# An antibody Fv against a bacterial deaminase domain protein

The binder covers a patch of helices, strands and loops, mostly near the N-terminus of a bacterial CMP/dCMP-type deaminase domain-containing protein. Lysines and acidic side chains lie there among aromatic and aliphatic ones. Every structure and binding outcome described here is computed rather than measured.

Target sequence: MNSFMELAIKEARKGMKKGHGGPFGAVLVYDGKVIAKAHNTVIKDHDSTCHAEMSVIREANKKFKNFNLSWCEIYTTGQPCKMCEAAINWAKIKKVYYGNTYKEAMNMGFDDEKGNNKGLEIKRIDSEETVKLVEEWNSLSKKHIY

Starting Fv: VH: EVQLVESGGGLIQPGGSLRLSCAASGLTVKGKHMSWVRQAPGKGLEWVSVIHARGEIYYADSVKGRFTISRDNSKNTLYLQMNSLRAEDTAVYYCARLVIRESSWGQGTLVTVSS VL: DIQMTQSPSSLSASVGDRVTITCQASQDIGTSLNWYQQKPGKAPKLLIYDADILKTGVPSRFSGSGSGTDFTFTISSLQPEDIATYYCQQDDFSSETFGQGTRLEIK

Predicted structure:
């Protein structure tokens, strides 16, 4: 068994045993060094976004003081959902290794259908006012693009 | 497979300088987490310095400001520049790769700091 | 630097005895703790990583436990070949500091 996946499984078991959330764990690694280990804490933290992948990304960003994690890899027990995949992309992470598929997560009772938020309404409003923020940003002499 | 060979140790007076080398084979030092660890005769292991894969560098408080870790990727070699040497720096110096479940060590090179 | 305080400094035990060594970190290091064995004239050998995971090929009589600041290393039934000095080592992100070591001898 891959030793990083072993660590991710260990996190998943810890979280499951303590009732913190579903049986999901993740480890963020660079060059054999473990940067962060985490498990799902959705129930413990009352936070719908506290997936294992989200937690290791946030912890690694804090440790490196850097939003870019392009040198890192993630080992995760379950295939990243749409939210976690997007977070991985924002972190510039290039390599993800996962165990269980979406189908296997659904068999555990987790419905992870991508883009399935029926009844979601998205409207554009007050754009003539919010565009002023664009102008303010563009007038700044120093800014960081990420 | 991985071999790390230290060299450059010897006898030096207090206040002197010395550069240690660690030639690697079976491992490319570029982009790798690499460490120096020392052991005074009859004493325990003491971490000295690490260079991370991205090039971030950390030192033990006891050597900070006096020692410099570096690598030359074209020679596949890790270095430790030791300045302002003191008697308490007397030790066998090991080059090591210390990552999760991996522990590769060289044979060590002796540095003796004595008048 | 994160200080690692190891106890005892030396230990004498009989073959078959249960041996326990403790290690305390000066700050919370989670489970980022490793245990090494070093025999005279030899490089240190990794036995346990991430506090409690036994490295492949290491006998099952060795075990580790703990998290945060307090860690324990155990040999369930001491064997003659276990004579060595044992070190804990933290690798929580930036540094890789060692405990001062525990010399284990057979009575």
């Amino acid at each position: 068994m891959n030793s990083f996946m072993e660590l991710a499984i260990k996190e998943a078991r810890k979280g499951m045993k303590k009732g913190h959330g579903g049986p999901f764990g993740a480890v963020l690694v660079y060059d054999g060094k473990v940067i962060a280990k985490a498990h799902n804490t959705v129930i413990k933290d009352h936070d719908s976004t506290c997936h294992a992948e989200m937690s290791v990304i946030r912890e690694a960003n804090k440790k490196f003081k850097n939003f870019n994690l392009s040198w890192c890899e993630i080992y995760t027990t379950g295939q990243p959902c749409k939210m976690c995949e997007a977070a991985i992309n924002w972190a510039k992470i290039k390599k993800v290794y996962y165990g269980n598929t979406y189908k296997e997560a659904m068999n555990m009772g987790f419905d992870d259908e991508k883009g399935n938020n029926k009844g979601l309404e998205i409207k554009r409003i007050d754009s003539e006012e919010t565009v002023k923020l664009v102008e303010e940003w563009n007038s700044l002499s120093k800014k960081h693009i990420y | 497979e991985v071999q790390l060979v230290e060299s450059g140790g010897g006898l030096i007076q207090p206040g002197g300088s010395l550069r240690l080398s660690c030639a690697a084979s079976g491992l490319t030092v570029k982009g790798k987490h690499m460490s120096w660890v020392r052991q005074a005769p009859g004493k325990g292991l003491e971490w000295v310095s690490v260079i991370h894969a991205r090039g971030e560098i950390y030192y033990a408080d006891s050597v900070k400001g006096r020692f410099t870790i570096s690598r030359d990727n074209s020679k596949n070699t890790l270095y430790l520049q030791m300045n302002s040497l003191r008697a308490e720096d007397t030790a066998v110096y090991y080059c090591a790769r210390l990552v999760i479940r991996e522990s590769s060590w060289g044979q060590g090179t002796l540095v003796t700091v004595s008048s | 630097d994160i200080q690692m305080t190891q106890s005892p400094s030396s230990l004498s035990a009989s073959v078959g005895d249960r041996v326990t060594i403790t290690c305390q970190a000066s700050q919370d290091i989670g489970t980022s703790l490793n245990w090494y064995q070093q025999k005279p004239g030899k490089a240190p050998k990794l036995l346990i990583y991430d506090a409690d995971i036994l490295k492949t090929g290491v006998p099952s009589r060795f075990s580790g436990s703990g998290s945060g600041t307090d860690f324990t290393f155990t040999i369930s039934s001491l064997q003659p070949e276990d004579i060595a000095t044992y070190y804990c080592q933290q690798d929580d992100f930036s540094s890789e500091t060692f405990g001062q070591g525990t010399r284990l001898e057979i009575k």

Numbering runs sequentially along each chain. Binder residues are marked heavy or light; all others belong to the target.

## 1. Heavy Val99→His

Heavy Val99, in CDR-H3, rests against Gly32 in a target loop. Predicted binding after the edit to histidine is about the same, so the baseline stands.

Histidine also lies against Gly32. Light Tyr49 gains a hydrogen bond to Ser3, perhaps offsetting heavy Ile100's lost backbone bond to Gly32 and lost contact with Val34.

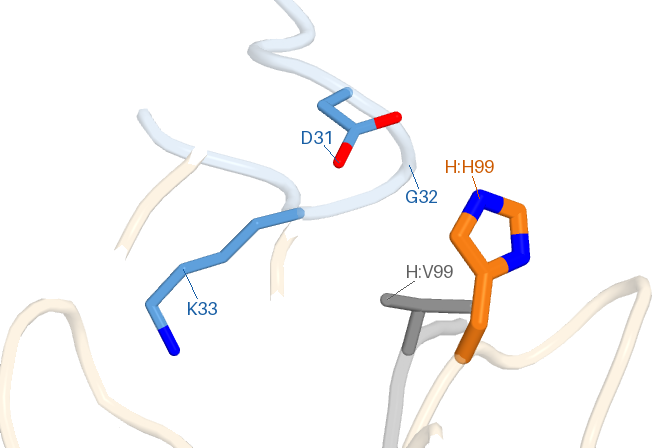
Heavy Val99→His, with the old side chain gray, the new one orange, and target Asp31, Gly32 and Lys33 blue. The close-ups each come from a single predicted structure, whose polar contacts are dashed; only those that persist from model to model count as bonds in the text.

## 2. Heavy Arg101→Glu

Heavy Arg101, in CDR-H3, only grazes Ser3. Glutamate is predicted to make the Fv bind better, and this variant becomes the baseline.

The glutamate nestles against Ser3 and hydrogen-bonds to its side chain and backbone. Light Tyr49 gains contact with Leu7, although heavy Ile100 loses its interactions with Phe4, Val34 and the Gly32 backbone. A carboxylate probably suits the exposed amides near this helix's start.

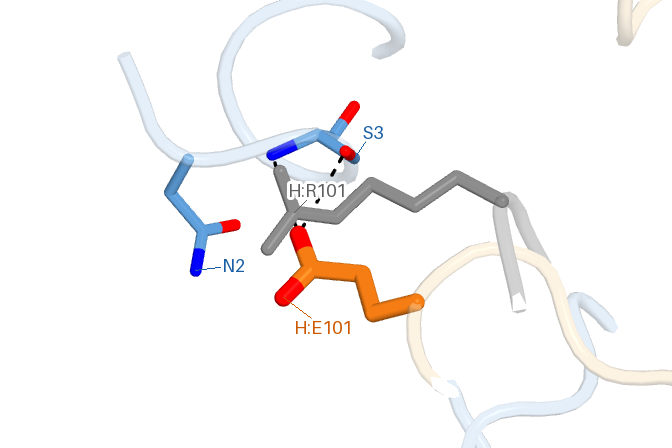
Heavy Arg101→Glu beside target Asn2 and Ser3, with the old binder superimposed on the new pose.

## 3. Light Thr31→Ile

Light Thr31, in CDR-L1, hydrogen-bonds to Lys37. For modelled binding, isoleucine is very harmful, and threonine stays.

The variant cannot be placed reliably on the target. Losing the hydroxyl plausibly leaves a hydrophobic group facing the lysine's charge.

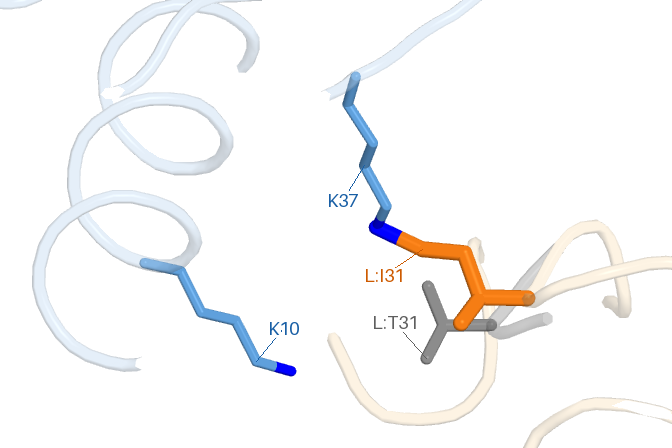
Light Thr31→Ile with target Lys10 and Lys37.

## 4. Heavy Val29→Ile and heavy His52→Tyr

Heavy Val29, in CDR-H1, has no consistent target contact, while heavy His52, in CDR-H2, leans on Lys33. The pair is predicted to leave binding essentially unchanged and is not kept.

The isoleucine makes no lasting contact, and the tyrosine touches Tyr30 and Lys33. Light Asp92 and light Glu96 gain salt bridges to Lys63 and Lys33 respectively, but light-chain backbone bonds to Lys33 disappear. Gains and losses may cancel.

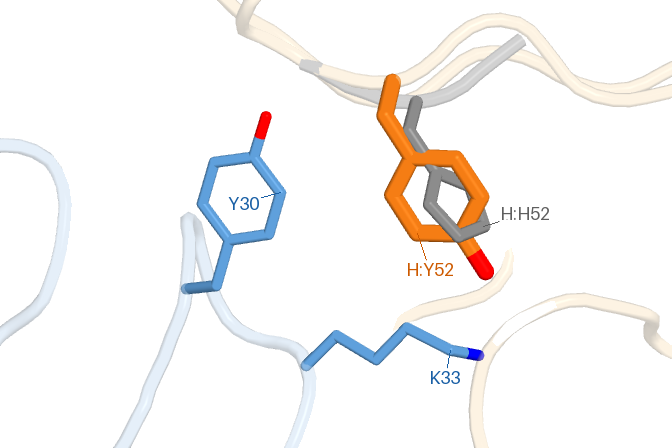
Heavy His52→Tyr with target Tyr30 and Lys33.

## 5. Heavy Arg97→Glu

Heavy Arg97, in CDR-H3, forms a salt bridge with Asp31. After the edit, computed affinity is far lower, and the baseline is retained.

No dependable pose emerges. The charge reversal probably turns attraction to Asp31 into repulsion.

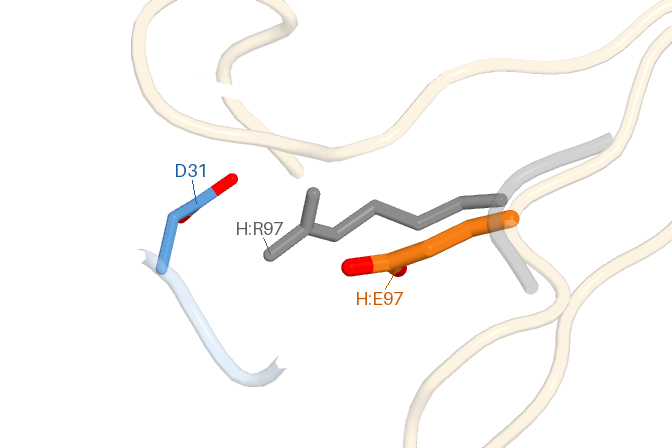
Heavy Arg97→Glu near target Asp31, with the variant superimposed on the earlier pose.

## 6. Heavy Lys32→Asn and heavy His33→Asp

In CDR-H1, heavy Lys32 brushes Asp31, while heavy His33 hydrogen-bonds to Asp31 and touches Tyr30 and Lys33. Predicted binding after these edits is much weaker, and both are dropped.

The complex's arrangement becomes uncertain. Removing a positive charge and adding a negative one beside Asp31 is a likely cause, though neither edit is tested alone.

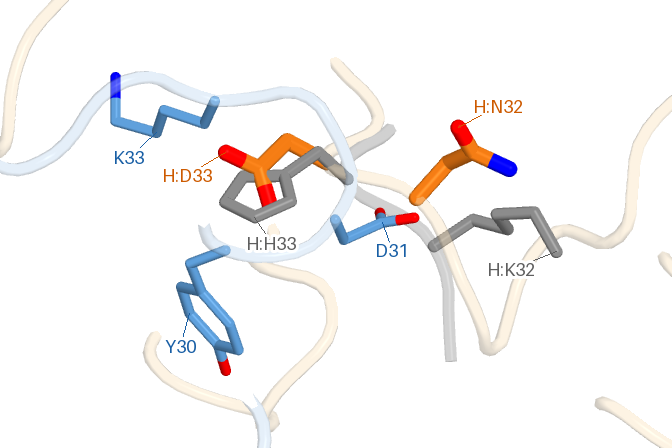
Heavy Lys32→Asn and His33→Asp, overlaid on the earlier pose, with target Tyr30, Asp31 and Lys33.

## 7. Heavy His52→Gln and light Phe93→Leu

Heavy His52 contacts Lys33. Light Phe93, in CDR-L3, lies against Ile35, Lys63 and Phe64, and its backbone bonds to Lys33. With both edits, the Fv is expected to bind about as well as before, and the baseline stays.

Glutamine only skims Tyr30, and leucine keeps just Phe64. New salt bridges from light Asp91 and light Glu96 to Lys33 may compensate for the reduced packing.

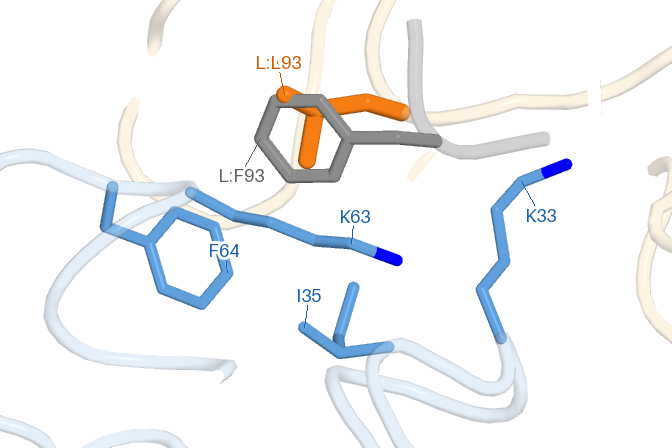
Light Phe93→Leu with target Lys33, Ile35, Lys63 and Phe64.

## 8. Heavy Arg97→Lys and light Phe93→Leu

Heavy Arg97 pairs with Asp31, and light Phe93 covers the patch around Ile35 and Phe64. For predicted binding, the combination is severely harmful and is discarded.

There is no trustworthy pose to inspect. Because the leucine is tolerated in variant 7, suspicion falls on losing arginine's broad hydrogen-bonding group, but the damage may require both edits.

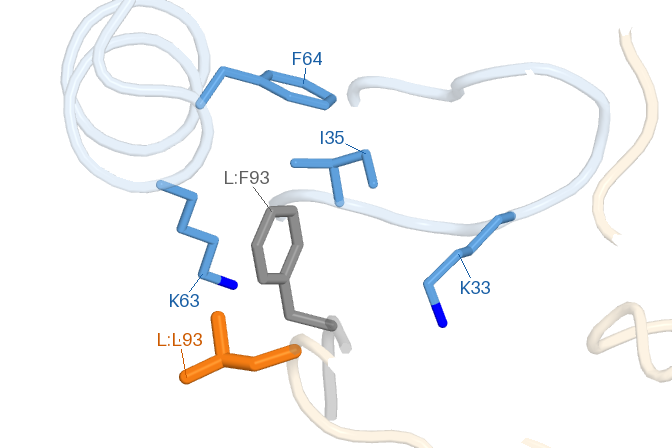
Light Phe93→Leu, overlaid on the earlier pose, with target Lys33, Ile35, Lys63 and Phe64.

## 9. Light Ser32→Asn and light Glu96→Asp

Light Ser32, in CDR-L1, scarcely reaches Lys37, and light Glu96, in CDR-L3, has no stable target partner. The edits are predicted to strengthen binding, and both enter the baseline.

Asparagine hydrogen-bonds to Lys37 and aspartate forms a salt bridge with Lys33, while heavy His33 loses a bond to Asp31. Better pairing with the lysines probably explains the gain, which cannot be assigned to either edit alone.

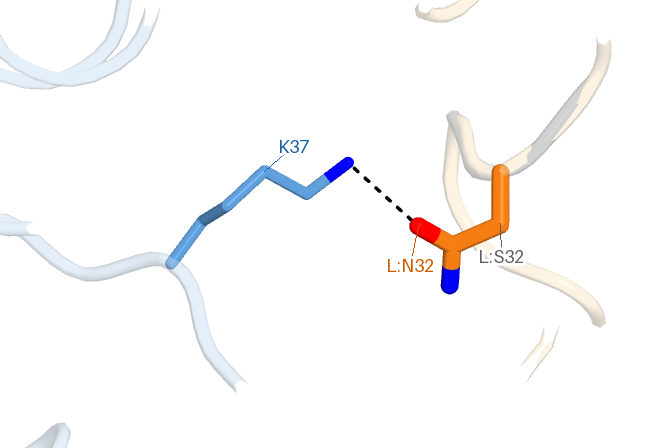
Light Ser32→Asn with target Lys37.

## 10. Heavy Glu56→Leu, heavy Arg97→Lys and heavy Val99→Asn

Heavy Glu56, in CDR-H2, touches and hydrogen-bonds to Tyr30; heavy Arg97 pairs with Asp31; heavy Val99 meets Gly32. After these edits, modelled affinity is lower, and none is kept.

The lysine preserves the salt bridge, and the asparagine still meets Gly32. Leucine contacts Phe64 instead of Tyr30, which heavy Arg54 also releases. A looser hold on Tyr30 may be responsible, though the edits' effects cannot be separated.

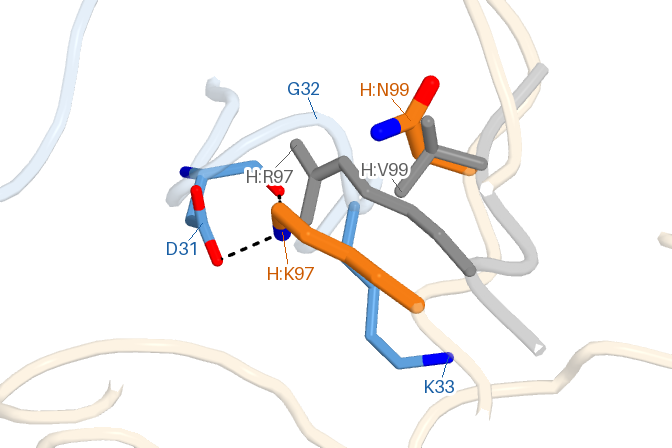
Heavy Arg97→Lys and Val99→Asn with target Asp31, Gly32 and Lys33.

## 11. Heavy Gly31→Pro, heavy Ala53→Leu and light Thr31→Arg

Heavy Gly31, in CDR-H1, grazes Asp31; heavy Ala53, in CDR-H2, sits against Tyr30 and Asp31; light Thr31 bonds to Lys37. Computed binding after the edits is weaker, so the baseline holds.

Proline makes no persistent contact, and leucine keeps alanine's partners. Arginine exchanges the Lys37 bond for a salt bridge to Glu11, but approaches Lys10 and Lys14. Repulsion there may contribute.

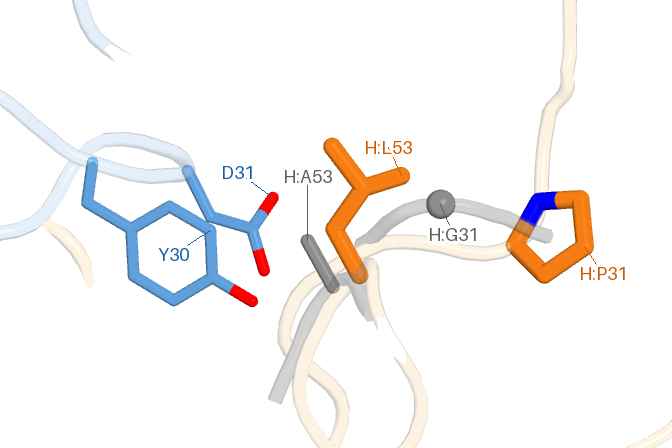
Heavy Gly31→Pro and Ala53→Leu with target Tyr30 and Asp31.

## 12. Light Phe93→Glu

Light Phe93 contacts Ile35, Lys63 and Phe64, with a backbone bond to Lys33. Glutamate is predicted to make the Fv bind far worse, and phenylalanine remains.

The glutamate merely brushes Lys33, and light Asp91 loses its backbone bond to that residue. Despite the nearby lysines, this site appears to need a nonpolar side chain.

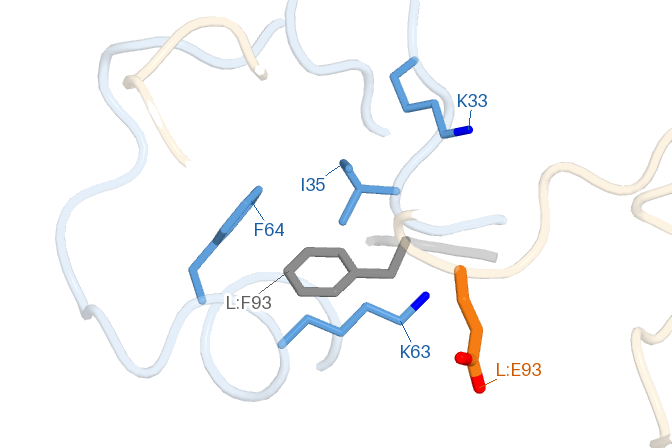
Light Phe93→Glu with target Lys33, Ile35, Lys63 and Phe64.

## 13. Heavy His52→Tyr, heavy Ser103→Asn and light Ser94→Thr

Heavy His52 now rests on Tyr30 and Lys33. Heavy Ser103, in CDR-H3, has no regular target contact, and light Ser94, in CDR-L3, just reaches Lys33. For predicted binding, the edits are beneficial, and all join the baseline.

Tyrosine keeps histidine's partners, and neither of the other new residues engages the target consistently. Heavy His33 gains a bond to Asp31's backbone, while light Phe93 trades its Lys33 bond for packing. These contacts do not clearly explain the gain, especially since the same tyrosine brings none in variant 4.

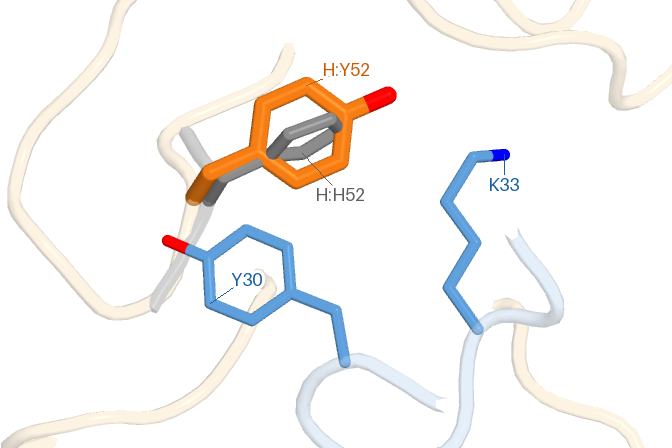
Heavy His52→Tyr with target Tyr30 and Lys33.

## 14. Heavy Glu56→Pro, heavy Arg97→Glu and light Tyr49→Glu

Heavy Glu56 bonds to Tyr30 and heavy Arg97 to Asp31. Light Tyr49, in the framework, bonds to Glu6 and touches Leu7. The edits are predicted to weaken binding greatly and are set aside.

All three positions disengage, although heavy Arg54 picks up a salt bridge to Asp31. Placing carboxylates near Asp31 and Glu6 probably adds repulsion to the lost bonds.

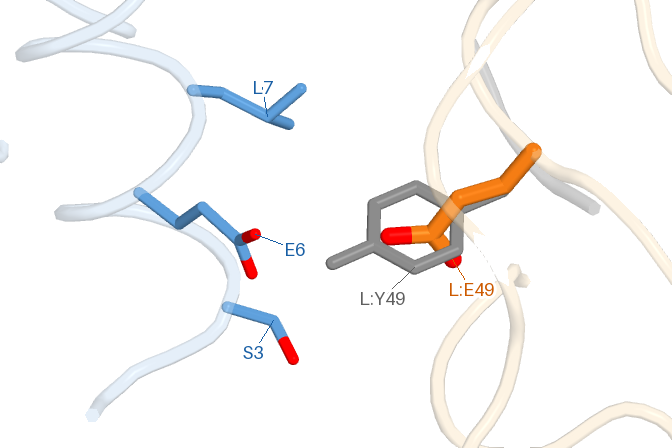
Light Tyr49→Glu with target Ser3, Glu6 and Leu7.

## The resulting design

Variant 13 is the best overall, carrying heavy His52→Tyr, Arg101→Glu and Ser103→Asn with light Ser32→Asn, Ser94→Thr and Glu96→Asp. It is predicted to bind far better than the starting Fv, and its interface is modelled with moderate confidence.

Final Fv: VH: EVQLVESGGGLIQPGGSLRLSCAASGLTVKGKHMSWVRQAPGKGLEWVSVIYARGEIYYADSVKGRFTISRDNSKNTLYLQMNSLRAEDTAVYYCARLVIEENSWGQGTLVTVSS VL: DIQMTQSPSSLSASVGDRVTITCQASQDIGTNLNWYQQKPGKAPKLLIYDADILKTGVPSRFSGSGSGTDFTFTISSLQPEDIATYYCQQDDFTSDTFGQGTRLEIK

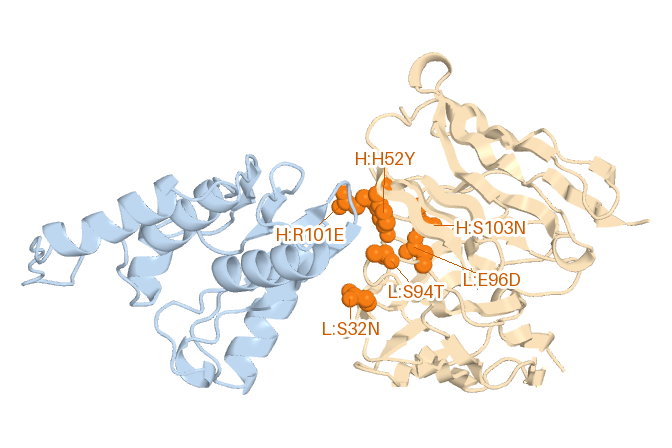
The final complex, with the target pale blue, the binder pale orange and side chains that differ from the start as orange spheres.

## What this target wants

Around Asp31, the predictions favor heavy Arg97 and heavy His33, and disfavor acidic replacements. Even lysine at heavy 97 appears only in poorer variants, though always with other edits. Neighboring Tyr30 is held by packing and hydrogen bonds from CDR-H2, including heavy Glu56, while Ser3 favors glutamate over arginine at heavy 101.

The target's lysines favor polar or acidic partners: light Thr31 and Asn32 for Lys37, light Asp96 for Lys33, and the unedited light Asp50 and Asp52 for Lys10. The patch around Ile35 and Phe64 favors a hydrophobe at light 93, with phenylalanine covering it most fully. The predictions argue against a carboxylate there, and against a hydrophobic or, less certainly, positive side chain at light 31.